# Side-chain swaps in a minibinder against C02F12.5

The target was the BPTI/Kunitz inhibitor domain-containing protein C02F12.5 of *Caenorhabditis elegans*.

Target sequence: QYACSSELKFGTACSENKTSTKWYYDSKLLFCYPYKYLGCGEGSNSFESNENCLESCKPADQFSCGGNTGPDGVCFAHGDQGCKKGTVCVMGGMVGFCCDKKIQDEWNKENSPKCLKGQVVQFKQWFGMTPLIGRSCSHNFCPEKSTCVQGKWTAYCCQ

Starting binder sequence: MKILRSRIYVYEKEDSIIVKIALLVEDDEGKLYLDLPTYFFKKDENGEFYLDDYRFQRLDLNQ

Structure prediction before any mutation:
């Protein structure tokens, strides 16, 4: 439990171990993101995979709207007319939230990024390939020979 | 208190089990909550699972 609320630690470079990609739980966005671990001094908020991080830290259903913004109501089906004009129902597992449409559109676009040149770097999950999305370009999560692009909340890699 | 809906997710590994539950709950006053307990189990020296940690989160749905 301490792991999920602990500060991200990149560690320190050391001769014993090479750098590697690890995952941490970001409490500001309530999701797991990759970072470059430097080899020594690993913190507790550090996981070997996106899946392990989500299993350990993410609750069974959603709390919030895109970008961890507060909802403007509750809904129970897509297109639920219980949401005010300017909001849209975003469904979780059991409960949906009425989310500001403008913010949600921006959030959805950041989760499905497109490169001006090249292709978005993907990573393998058990259900298929998904975009490799990080919190910040400063976390050095993009592979060599790719370019990191920083968005409003998250970053992605073009290769 | 009345549970209107529930879902359970079990993540089993060799030496640990994580159980995540989502509960849509209505209290006696008709107020709605989303309860999200998570149970973390680990193996002891004898190979028996014990509750290692527990997390509880509640979202107030009454707006």
């Amino acid at each position: 439990q301490y792991a999920c609320s602990s500060e991200l630690k990149f560690g320190t470079a050391c001769s014993e171990n090479k750098t590697s990609t690890k995952w941490y739980y970001d409490s500001k966005l309530l999701f797991c993101y990759p970072y470059k671990y430097l080899g020594c001094g690993e913190g507790s908020n550090s996981f070997e995979s996106n899946e392990n991080c989500l299993e350990s830290c993410k609750p069974a259903d959603q709390f919030s709207c895109g970008g961890n913004t507060g909802p403007d109501g509750v809904c129970f089906a897509h297109g639920d007319q219980g949401c005010k004009k300017g909001t849209v129902c975003v469904m979780g597992g059991m409960v949906g939230f009425c989310c500001d449409k403008k913010i949600q559109d921006e959030w959805n676009k950041e989760n499905s990024p497109k490169c001006l040149k090249g292709q978005v770097v993907q990573f393998k999950q058990w259900f298929g390939m998904t975009p490799l999305i990080g919190r910040s370009c400063s976390h050095n999560f993009c592979p060599e020979k790719s370019t990191c692009v920083q968005g409003k909340w998250t970053a992605y890699c073009c290769q | 208190m009345k549970i209107l809906r529930s879902r359970i997710y079990v993540y089993e590994k060799e030496d640990s089990i994580i159980v995540k539950i989502a509960l849509l709950v209505e209290d006696d006053e008709g107020k709605l909550y989303l309860d999200l307990p998570t149970y973390f189990f680990k193996k002891d020296e004898n190979g028996e699972f014990y509750l290692d940690d527990y997390r509880f989160q509640r979202l107030d749905l009454n707006q």

All structures and changes in binding were computed predictions, not measurements.

## Leu36Gln + Phe40Ile

Placed in the starting design, Leu36Gln + Phe40Ile left predicted binding about where it was. On the binder's third strand, Leu36 had rested against target Pro59 and Asp61. Glutamine kept both, reached Phe63 and hydrogen-bonded to the target backbone from Ala60 to Gln62. Binder position 40 only grazed target Ser56 with either side chain. The new bonds brought no net benefit, and neither swap was kept.

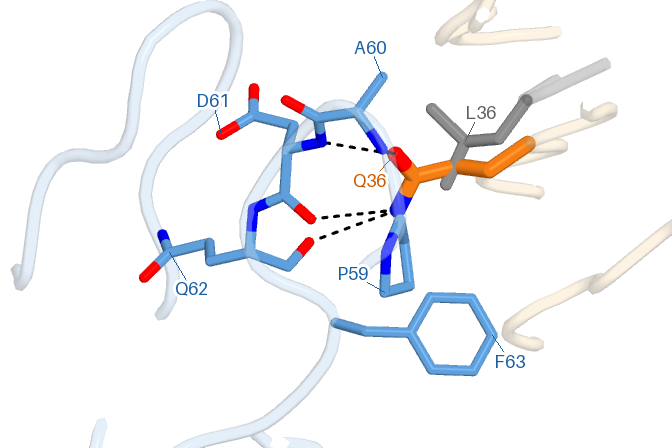
Leu36Gln, with the old side chain in gray, the new one in orange and target Pro59 to Phe63 in blue. In every panel, a dashed line is a polar contact in that particular model; the text follows the consensus of the predictions, so the two can differ.

## Arg5Phe + Lys13His

Given Arg5Phe + Lys13His, the starting design was expected to bind worse. On the first strand, binder Lys13 had formed a salt bridge with target Glu55 and a hydrogen bond with Asn52; histidine, shorter and mostly uncharged, managed only a hydrogen bond to Glu55. Binder Phe5 largely lost arginine's contact with target Met94. Either loss could have mattered, and both swaps were dropped.

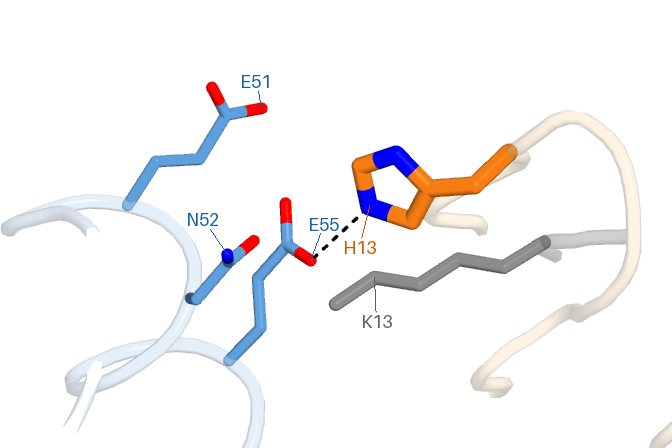
Lys13His beside target Glu51, Asn52 and Glu55.

## Ala22Ser + Leu36Asn

Per the model, Ala22Ser + Leu36Asn left recognition of the target essentially intact. On the second strand, binder Ala22 had only skimmed target Ala60 and Met94, whereas serine hydrogen-bonded to Asp61. Binder Asn36 lay against target Pro59 and Phe63 and bonded to the backbone of Ala60 and Asp61. These bonds may merely have repaid the cost of removing polar groups from water. The starting design was retained.

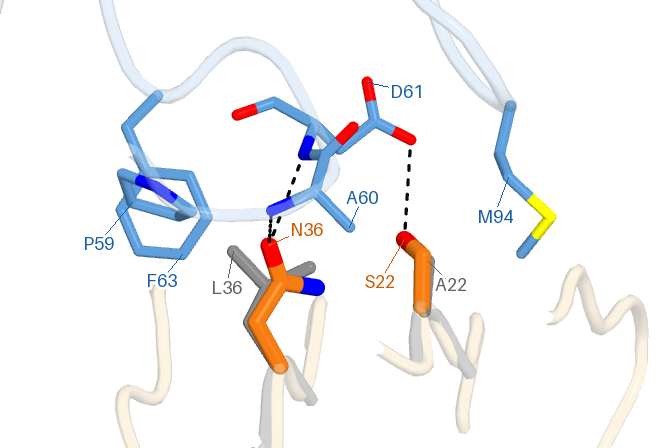
Ala22Ser + Leu36Asn with target Pro59, Ala60, Asp61, Phe63 and Met94.

## Lys13Asn + Gln57Arg

As predicted here, Lys13Asn + Gln57Arg was probably a loss for binding. Binder Asn13 gave up lysine's links to target Asn52 and Glu55 and found no stable replacement. On the fourth strand, position 57 traded a marginal contact with target Pro59 for one with Leu30. Binder Arg7 also lost its hydrogen bond to the backbone of target Gly93, another possible cause. The variant was set aside.

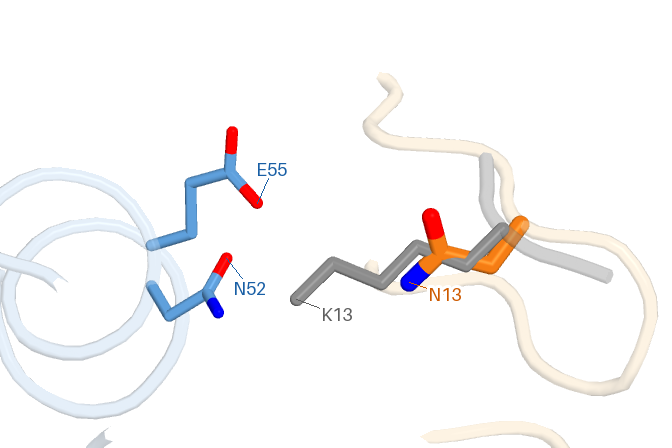
Lys13Asn near target Asn52 and Glu55.

## Tyr9Glu + Leu36Asn

Introduced into the starting design, Tyr9Glu + Leu36Asn did not appreciably shift predicted binding. First-strand Glu9 met target Ala60 as tyrosine had, while binder Asn36 kept target Pro59 and exchanged Asp61 for Phe63. Binder Arg7 and Lys13 gained salt bridges to target Asp61 and Glu51, respectively, but Arg7 lost its bond to Gly93. Gains and losses may have cancelled, and neither swap was adopted.

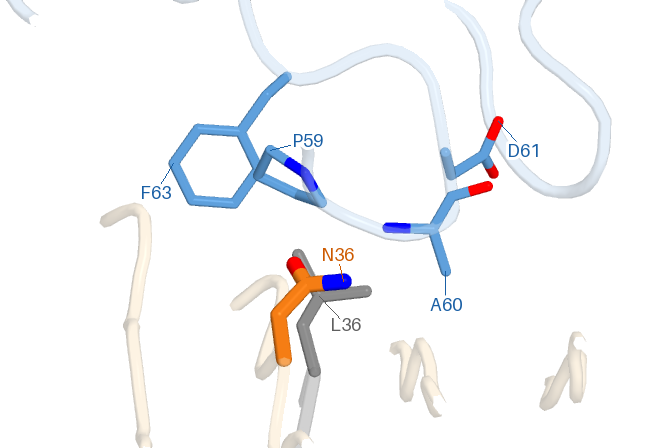
Leu36Asn with target Pro59, Ala60, Asp61 and Phe63.

## Ala22Met

With Ala22Met alone, the binder was expected to bind worse. Methionine reached well beyond alanine to contact target Ala60, Asp61 and Met94, but binder Leu36 lost its hold on target Pro59. In these surroundings, the added bulk may have disturbed the neighboring strand's fit. The starting design remained the best design so far.

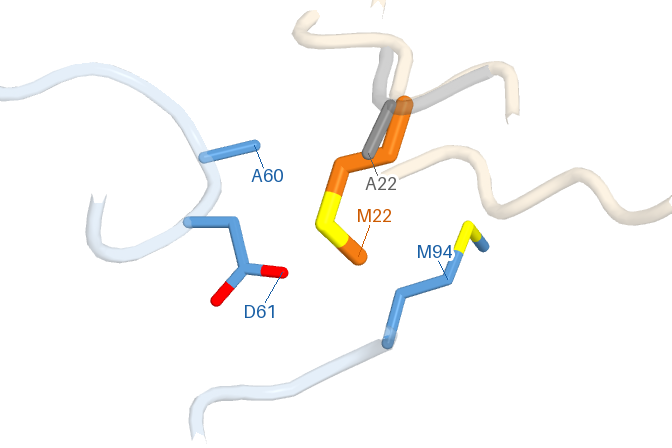
Ala22Met among target Ala60, Asp61 and Met94.

## Leu36Gln + Gln63Arg

Per the model, Leu36Gln + Gln63Arg enhanced recognition of the target. Binder Gln36 preserved leucine's contacts and added hydrogen bonds to the backbone of target Ala60 to Gln62, a loop well suited to an amide partner. At the binder's C-terminus, Gln63 had made no lasting contact, and arginine now sat near the like charge of target Lys84. Since Gln36 had formed the same bonds in a neutral variant, the contacts did not fully explain the gain. Both swaps were carried forward.

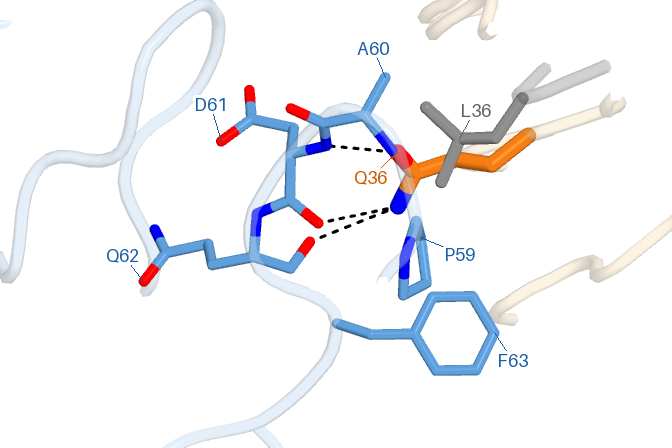
Leu36Gln alongside target Pro59, Ala60, Asp61, Gln62 and Phe63.

## Phe40Arg

Phe40Arg amounted to a predicted loss for binding. In the new best design so far, third-strand Phe40 lay against target Gln1, whereas arginine only brushed Gln1 and Tyr2. Binder Lys20 and Gln36 also lost packing against target Glu55 and Pro59, respectively. Isoleucine had been tolerated in an earlier pair, suggesting that position 40 preferred a hydrophobic side chain. Phenylalanine stayed.

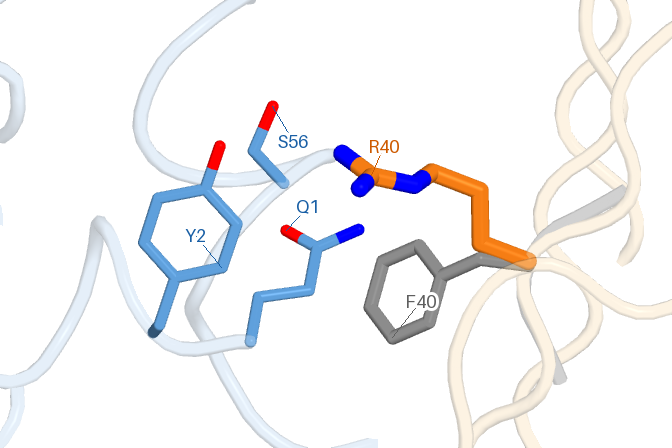
Phe40Arg with target Gln1, Tyr2 and Ser56.

## Lys13Asn + Ala22Met

Placed in the best design so far, Lys13Asn + Ala22Met shifted predicted binding favorably. Binder Asn13 replaced the salt bridge to target Glu55 with a hydrogen bond. Where binder Ala22 had contacted only target Met94, methionine also reached Asp61 and Phe63. Binder Leu34 joined it against Phe63, although Gln36 lost some backbone bonds.

Both swaps had appeared in unsuccessful variants. Methionine may have fitted this hydrophobic patch better with Gln36 than with Leu36, but neither swap's contribution was isolated here. Both were carried forward.

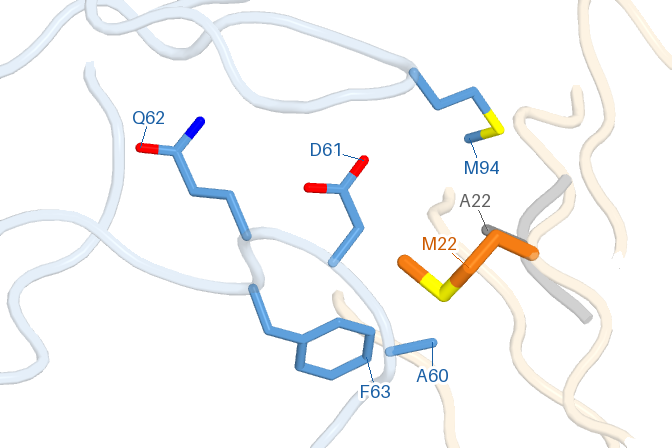
Ala22Met with target Ala60 to Phe63 and Met94.

## Met22Asn + Leu59Tyr

Given Met22Asn + Leu59Tyr, the binder was expected to bind far worse than the best design so far. Binder Asn22 retained target Met94 but lost Asp61 and Phe63, and binder Leu34 also left Phe63. On the fourth strand, Tyr59 kept leucine's contacts with target Phe63 and Phe97, adding Pro71 and a bond to the Phe63 backbone. Poorer hydrophobic packing plausibly outweighed these additions, and the pair was rejected.

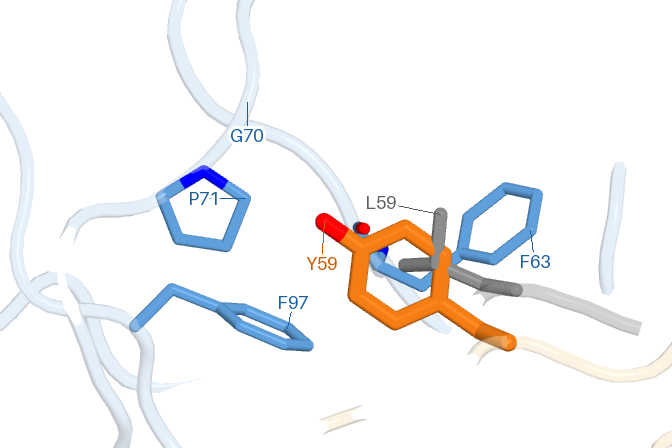
Leu59Tyr with target Phe63, Gly70, Pro71 and Phe97.

## Gln36Arg + Arg63Gln

Per the model, Gln36Arg + Arg63Gln severely impaired recognition of the target. In the best design so far, binder Gln36 had contacted target Pro59 and bonded to the Ala60 backbone, while binder Arg63 had bonded to the backbone of target Pro71. The variant could not be placed reliably on the target, so no new contacts were available to explain the decline. Neither swap was kept.

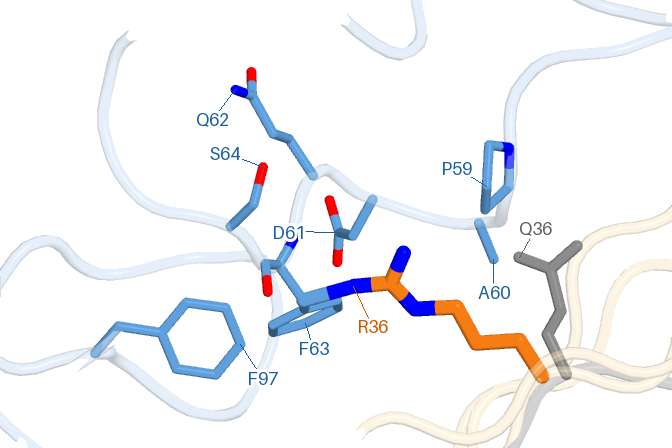
Gln36Arg with target Pro59 to Ser64 and Phe97.

## Pro37Glu

Pro37Glu was a predicted gain for binding. Neither residue made lasting contact with the target, which pointed to an indirect effect. Proline lacks a backbone amide hydrogen and often distorts sheets, so its removal may have let the third strand settle. Binder Arg5 gained a bond to the backbone of target Gly93, and binder Ile18 and Met22 reached target Ser56 and Ala60, respectively, while contacts with target Phe76 were lost. This variant became the best design so far.

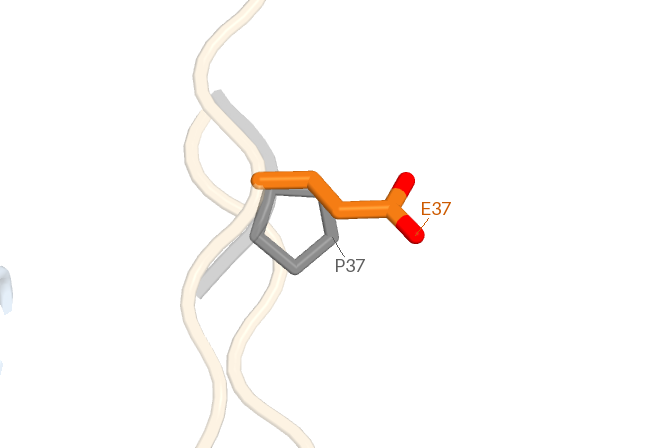
Pro37Glu, with no target residue near enough to be drawn.

## Leu23Trp + Leu32Tyr

Added to the best design so far, Leu23Trp + Leu32Tyr left predicted binding about unchanged. Second-strand Trp23 engaged target Met94 as faintly as leucine had. Third-strand Tyr32 turned a glancing contact with target Val74 into packing against Val74 and Phe76. That gain was perhaps offset as binder Arg7 and Arg63 lost their backbone bonds to target Gly93 and Asp72. The swaps were not retained.

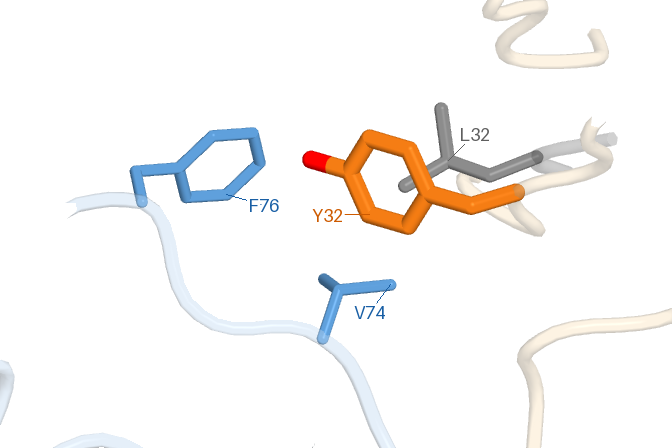
Leu32Tyr beside target Val74 and Phe76.

## Leu34Ile + Leu59Tyr

With Leu34Ile + Leu59Tyr, the best design so far was expected to bind far worse. Third-strand Ile34 preserved leucine's contacts with target Phe63 and Met94, whereas binder Tyr59 kept Phe63 but lost Phe97. Both variants containing Tyr59 had now fared very badly, suggesting that its ring fitted poorly against the target's phenylalanines, although it was never tested alone. Both leucines stayed.

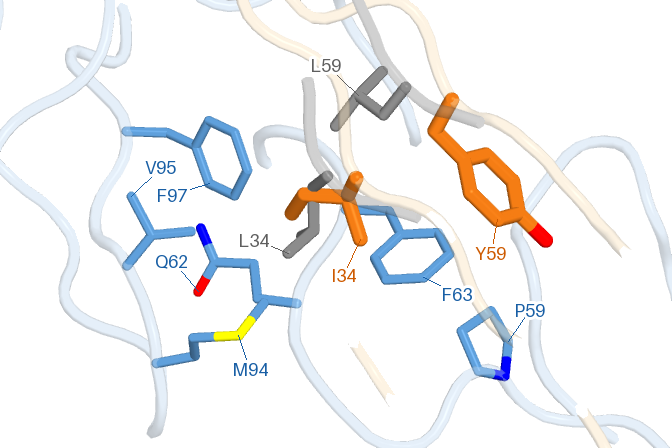
Leu34Ile + Leu59Tyr with target residues including Phe63, Met94, Val95 and Phe97.

## Arg7Thr

Per the model, Arg7Thr greatly impaired recognition relative to the best design so far. First-strand Arg7 had lain along target Gly93 and Met94 and hydrogen-bonded to the Gly93 backbone. Threonine retained only Met94, presumably being too short to reach that backbone, and binder Arg5 lost its own bond to Gly93 as well. The swap was rejected.

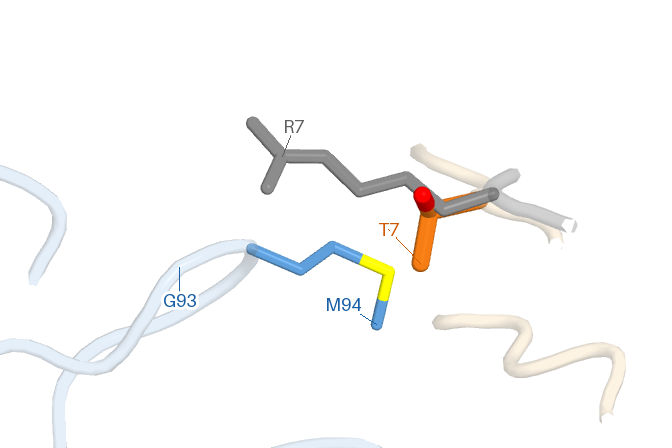
Arg7Thr beside target Gly93 and Met94.

## Lys13Asn + Ala22Met + Leu36Gln + Pro37Glu + Gln63Arg

The best design overall combined these swaps. It had a confidently modelled interface and was predicted to bind far better than the starting design.

Final binder sequence: MKILRSRIYVYENEDSIIVKIMLLVEDDEGKLYLDQETYFFKKDENGEFYLDDYRFQRLDLNR

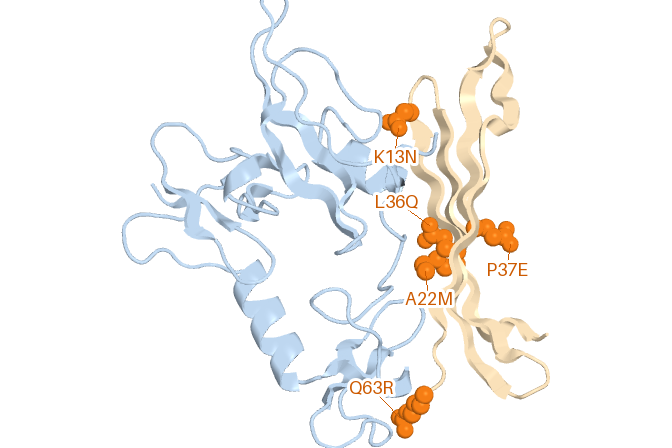
The final complex, with the target in pale blue, the binder in pale orange and side chains differing from the start as orange spheres.

The predictions favored a binder with flexible hydrophobic side chains around target Phe63, Met94 and Phe97, supplied by Met22, Leu34, Leu59 and Leu61. They also favored long polar side chains that reached the target's backbone: binder Arg7 and Arg5 to Gly93, Lys20 to Leu54, Glu55 and Lys58, Gln36 to Ala60, and Arg63 to Asp72 and Gly82. Single swaps directly supported binder Arg7, Phe40 and glutamate over proline at position 37; the other preferences rested on paired swaps or modelled contacts alone.

The predictions disfavored shortening binder Arg7 to threonine or replacing Phe40 with arginine. With less certain attribution, they also disfavored Tyr59, Asn22 and Arg36 in the binder. Extra hydrogen bonds did not reliably improve predicted binding, and bulk at position 22 depended on context: methionine was unfavorable in the starting design and was favored only in the company of Asn13, Gln36 and Arg63.